# Nanobody mutations against an enterococcal glucose-subfamily PTS IIA component

A histidine on a β-strand, among hydrophobic side chains and near several acidic ones, marks this site on the glucose-subfamily IIA component of the Enterococcus phosphotransferase system (PTS). The binder is a 126-residue nanobody, numbered sequentially along its chain. All structures and mutational effects described here are computed, not measured.

Target sequence: MTELFSVGSGRLVNLSEVEDEVFSQKMLGDGYGLLTDDTKLYSPVSGTVSMVYDTGHALGIQAEDGTEILIHVGIDTVELDRSVFDPKVRPGDKVDQKTVLTVVNWQRIQENGYDATVLVVSLGKQVARLASSEWISQGVPVVKVLP

Starting nanobody: EVQLVESGGGLVQAGDSLRLSCTASGRINKYDPIAWFRQAPGKEREFVSVIFPEVGKADYADSVRGRFSISADSAKNTVYLQMNSLKPEDTAVYYCAVLPLSFVSRLRKASVYAHWGQGTQVTVSS

Initially, the nanobody's Leu101 in CDR3 lies against that histidine, target His72, while CDR1 reaches target Glu68 and CDR2 covers target Val22, Met27 and Leu28. Each candidate mutates the parent sequence, meaning the best nanobody so far, and is compared with it.

## p.Val55Leu + p.Leu101Arg

If p.Val55Leu + p.Leu101Arg is introduced, binding is predicted to be poorer. In CDR2, position 55 moves from target Leu123 and Gly124 to Leu28. Position 101 trades its contacts with target Leu28, Tyr53, Leu70 and His72 for a salt bridge to Asp54. The bridge may not repay the lost nonpolar contact, although the mutations are not separated. The parent stays.

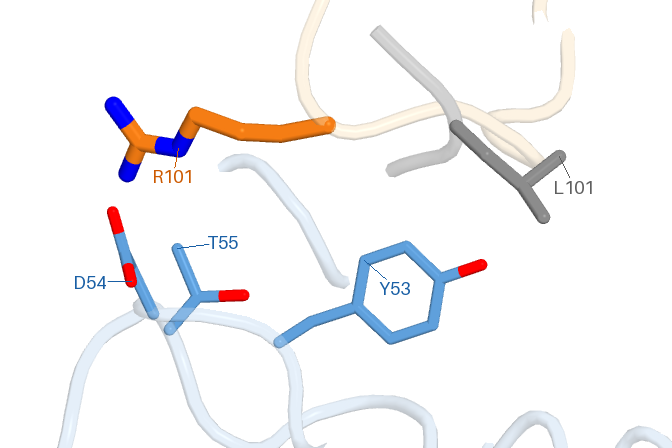
p.Leu101Arg near target Tyr53, Asp54 and Thr55, with the old side chain in gray (overlaid on the new pose), the new one in orange and target residues in blue. Only one of the repeated predictions is pictured each time, with dashes for its possible hydrogen bonds; a bond that most other predictions lack is treated as absent in the text.

## p.Phe52Tyr + p.Val55Phe

Modelling of p.Phe52Tyr + p.Val55Phe suggests that the pair hurts binding. In the parent's CDR2, Phe52 rests on target Val22, Met27 and Leu28, and Val55 on Leu123 and Gly124. The candidate cannot be placed reliably, so any penalty from the added hydroxyl or bulk is conjecture. Neither mutation is kept.

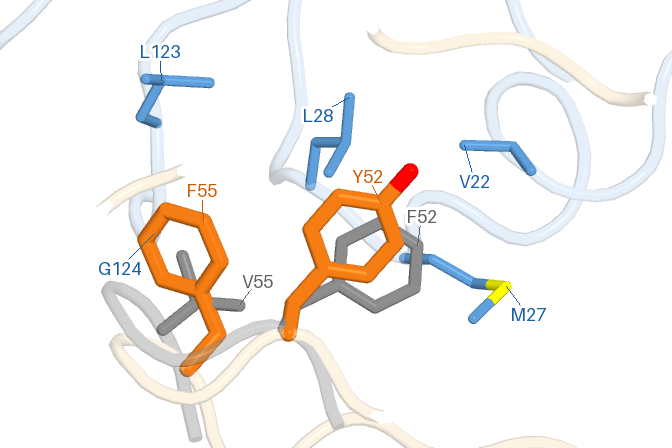
p.Phe52Tyr + p.Val55Phe with target Val22, Met27, Leu28, Leu123 and Gly124.

## p.Leu101Phe

Predicted affinity following p.Leu101Phe decreases relative to the parent, which is retained. The ring keeps leucine's contacts with target Leu28, Tyr53, Leu70 and His72 and adds Phe23. The contacts do not explain the decline, though a rigid ring may fit less comfortably.

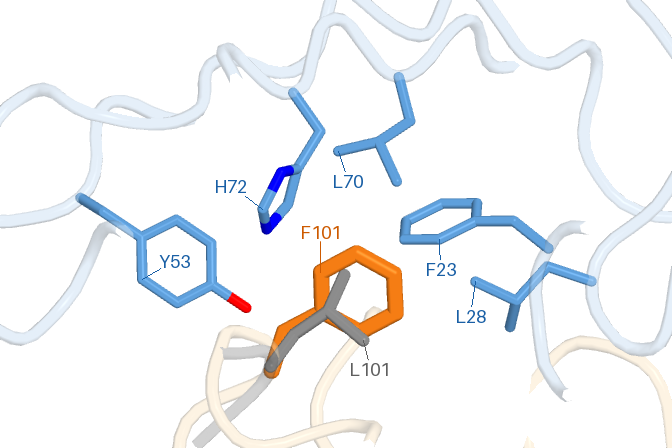
p.Leu101Phe among target Phe23, Leu28, Tyr53, Leu70 and His72.

## p.Tyr31Arg + p.Phe52Ile

The p.Tyr31Arg + p.Phe52Ile candidate looks, in the model, like a far worse binder than the parent and is dropped. The parent's Tyr31, in CDR1, hydrogen-bonds to target Ser50 and Glu68 and contacts Met51, Gly60, Leu70 and Leu123. No dependable pose emerges with both it and Phe52 replaced. Losing the aromatic rings plausibly matters, but their shares are unknown.

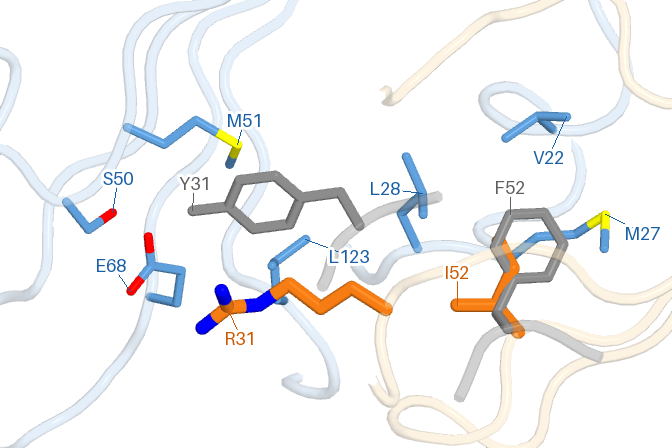
p.Tyr31Arg + p.Phe52Ile with target Val22, Met27, Leu28, Ser50, Met51, Glu68 and Leu123.

## p.Ser105Leu + p.Leu107Tyr

With p.Ser105Leu + p.Leu107Tyr in CDR3, binding is expected to be better. Ser105 only grazes target Asp20 and Asp76, whereas leucine settles against Asp20, Val22, Phe23, His72 and Ile75. Position 107 goes from brushing target Val22 to resting on it and hydrogen-bonding to Glu21. Elsewhere, the nanobody gains contacts with target Glu68 and Glu79 and a backbone hydrogen bond to His57. Fuller coverage of nonpolar surface probably helps, and the pair enters the parent sequence.

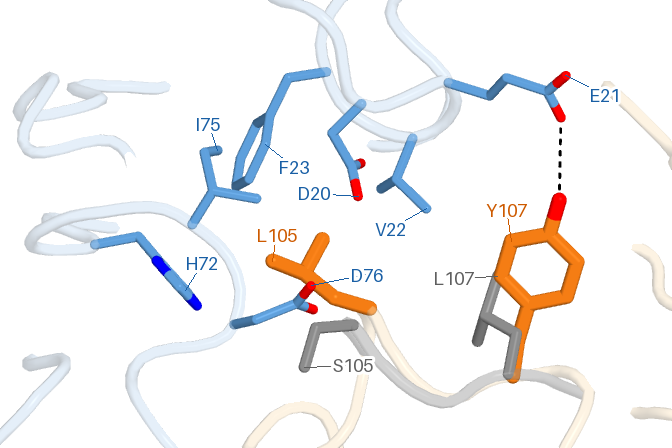
p.Ser105Leu + p.Leu107Tyr near target Asp20, Glu21, Val22, Phe23, His72 and Ile75, with the old binder overlaid on the new pose.

## p.Leu101Asn

Evaluated alone, p.Leu101Asn is predicted to hurt binding severely. Leucine now touches target Leu28 and Tyr53, and asparagine retains only Tyr53. The pose shifts, and neighbouring CDR3 residues lose contacts with target Leu28, Val78 and Glu79. A polar amide seems ill suited to this hydrophobic spot, and leucine stays.

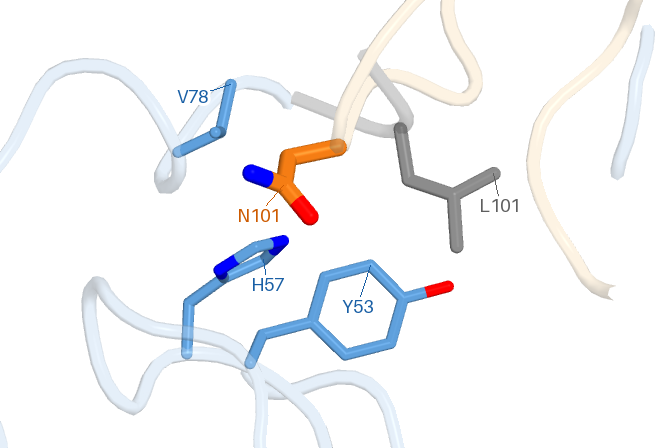
p.Leu101Asn near target Tyr53, His57 and Val78, with the old binder overlaid on the new pose.

## p.Ser102Lys

Computed affinity following p.Ser102Lys increases over the parent. Lysine preserves serine's contact with target Tyr53 and the backbone hydrogen bond to His57, while reaching Val78 and forming a salt bridge with Asp54. Its long aliphatic stem and charged tip appear to suit this mixed surface, even though the nanobody's Leu101 loses touch with target Tyr53. The mutation is carried forward.

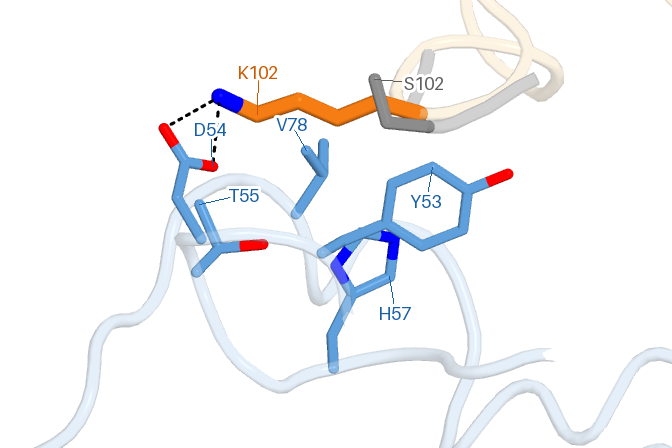
p.Ser102Lys beside target Tyr53, Asp54, Thr55, His57 and Val78.

## p.Leu101Val

The p.Leu101Val candidate is modelled as a much worse binder than the parent and is discarded. Leucine leans on target Leu28, but with valine the complex has no trustworthy pose. Hydrophobicity alone seems insufficient, perhaps because valine is short and branches next to the backbone.

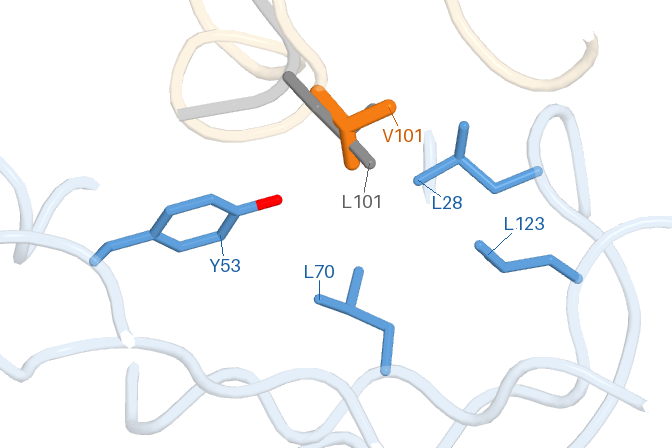
p.Leu101Val with target Leu28, Tyr53, Leu70 and Leu123.

## p.Lys102Ser + p.Leu105Ser

If p.Lys102Ser + p.Leu105Ser is made, predicted binding is poorer. Position 102 loses target Asp54 and Val78. Position 105 gives up target Val22, Phe23 and Ile75, leaving a hydrogen bond to Asp20. The nanobody's Val104 picks up target Val22, but this apparently cannot replace the longer side chains, which both remain in the parent.

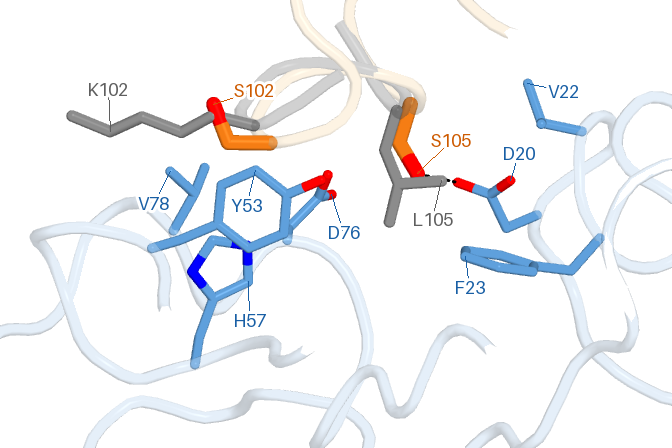
p.Lys102Ser + p.Leu105Ser near target Asp20, Val22, Phe23, Tyr53, His57 and Val78.

## p.Tyr31Asn

Assessment of p.Tyr31Asn predicts a large loss of binding. Tyrosine lies against target Glu68 and Leu123, whereas asparagine reaches only Leu123. A small amide probably cannot span the surface that the ring covers, and tyrosine is kept.

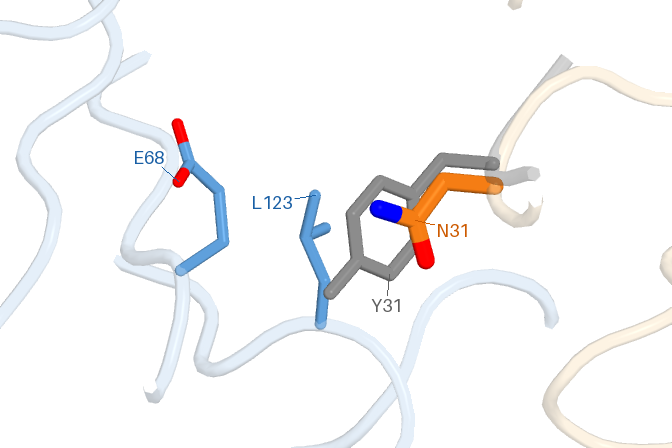
p.Tyr31Asn beside target Glu68 and Leu123.

## p.Asp59Asn + p.Arg106Lys

Predicted affinity following p.Asp59Asn + p.Arg106Lys rises above the parent's. In CDR2, Asp59 holds a negative charge near target Glu21, and asparagine replaces this with a hydrogen bond. In CDR3, lysine keeps arginine's salt bridge to target Glu79, loses the one to Asp76 and adds contact with Val78. The nanobody's Tyr107 also closes on target Glu21. Relief of repulsion is a plausible contributor, though neither mutation is tested alone. Both are adopted.

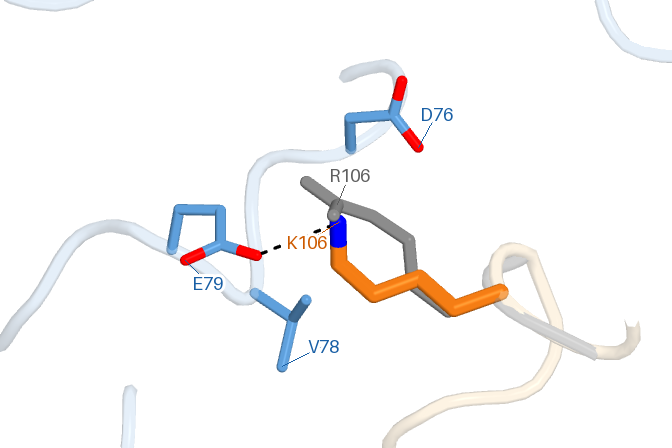
p.Arg106Lys near target Asp76, Val78 and Glu79.

## p.Glu54Asp + p.Phe103Tyr

The p.Glu54Asp + p.Phe103Tyr candidate looks, by prediction, neither better nor worse than the parent, which stands. In CDR2, Glu54 scarcely meets target Gly124, while aspartate hydrogen-bonds to its backbone. Either ring at position 103 rests on target Val78. The new bond may do little more than replace one to water.

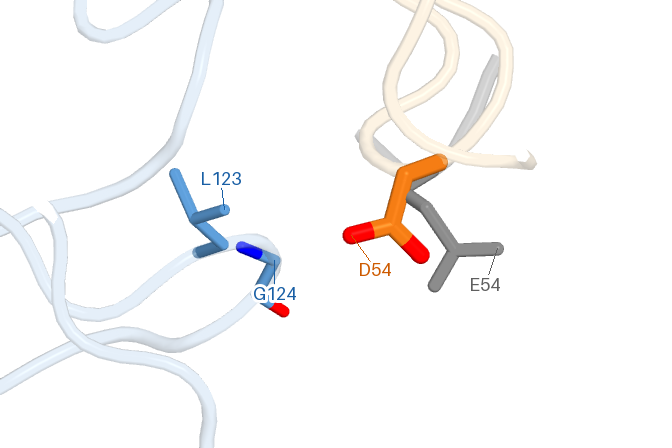
p.Glu54Asp beside target Leu123 and Gly124.

## p.Tyr31Phe + p.Asn59Glu

If p.Tyr31Phe + p.Asn59Glu is introduced, binding is expected to weaken. Phenylalanine keeps tyrosine's contacts with target Glu68 and Leu123. Glutamate touches target Met27 but exchanges the hydrogen bond to Glu21 for like-charge proximity. Repulsion is the more visible explanation, although the missing hydroxyl could also matter. The parent is unchanged.

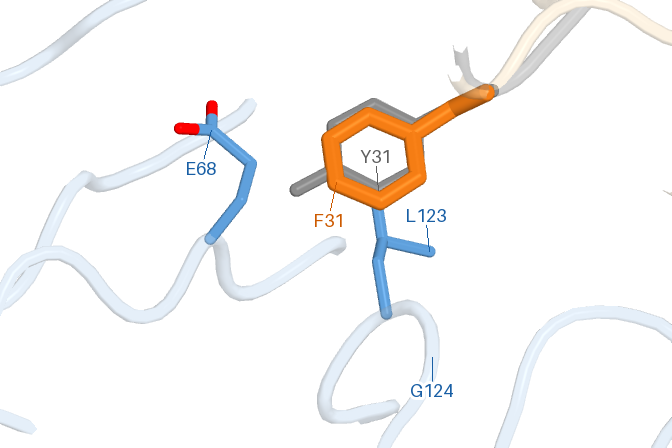
p.Tyr31Phe near target Glu68, Leu123 and Gly124.

## p.Lys57Arg + p.Lys102Ser

Evaluation of p.Lys57Arg + p.Lys102Ser indicates much poorer predicted binding, and the pair is set aside. In CDR2, arginine reproduces lysine's contact with target Met27 and its hydrogen bond to the Gln25 backbone. Serine at 102 contacts target Tyr53 and His57 but forfeits Asp54 and Val78, while the nanobody's Lys106 gains a bridge to target Asp76. The losses at 102 fit earlier candidates, though a cost from arginine is not excluded.

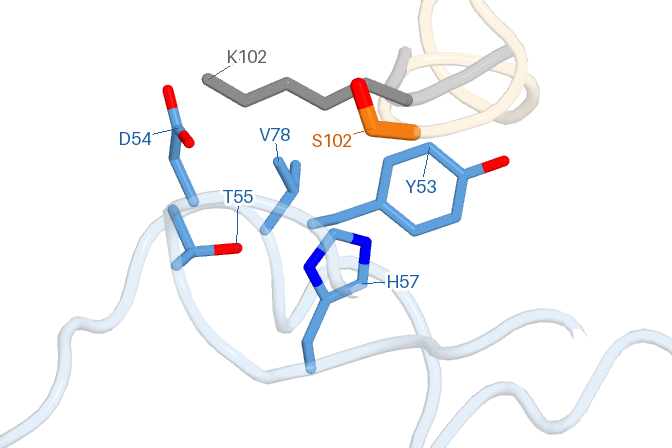
p.Lys102Ser beside target Tyr53, Asp54, Thr55, His57 and Val78.

## p.Leu101Met + p.Phe103Tyr

Modelled affinity following p.Leu101Met + p.Phe103Tyr increases, and this candidate becomes the parent. Position 101 still touches target Leu28 and position 103 still touches Val78, so the contacts leave the gain unexplained. Flexible methionine may fit more closely, and p.Phe103Tyr earlier appeared in a neutral pair, but neither mutation is isolated.

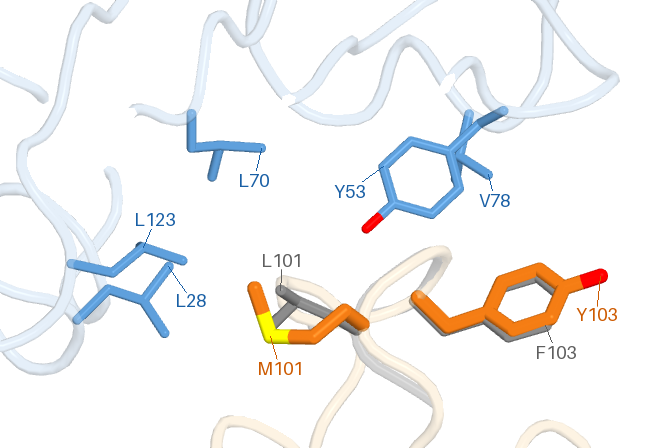
p.Leu101Met + p.Phe103Tyr with target Leu28, Tyr53, Leu70, Val78 and Leu123.

## Final design and target preferences

The best design carries p.Asp59Asn + p.Leu101Met + p.Ser102Lys + p.Phe103Tyr + p.Ser105Leu + p.Arg106Lys + p.Leu107Tyr. It is predicted to bind far better than the starting nanobody, with a confidently modelled interface.

Final nanobody: EVQLVESGGGLVQAGDSLRLSCTASGRINKYDPIAWFRQAPGKEREFVSVIFPEVGKANYADSVRGRFSISADSAKNTVYLQMNSLKPEDTAVYYCAVLPMKYVLKYRKASVYAHWGQGTQVTVSS

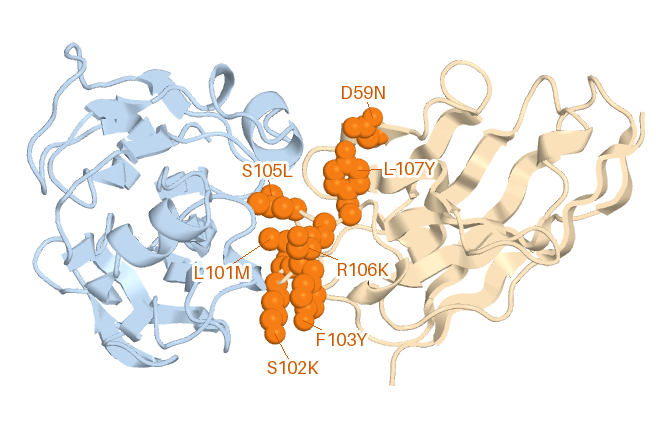
The final complex, with the target in pale blue, the binder in pale orange and side chains that differ from the start as orange spheres.

The predictions favor a binder that covers the hydrophobic centre and complements its acidic rim. In the centre, they favor methionine or leucine at nanobody position 101 against target Leu28, and leucine at 105 against target Val22, Phe23, His72 and Ile75. Aromatic rings persist at nanobody positions 31, 52, 103 and 107, over target Leu123, Leu28, Val78 and Val22, respectively.

At the rim, the clearest preference is for nanobody Lys102, which reaches target Asp54. The favored design also sets Lys106 against target Glu79, Lys57 by the target's Gln25 backbone, and Asn59, Tyr107 and Arg108 around target Glu21. On the nanobody, the predictions argue against an acidic residue at 59, serine at 102 or 105, loss of the ring at 31, and a polar, short or aromatic side chain at 101.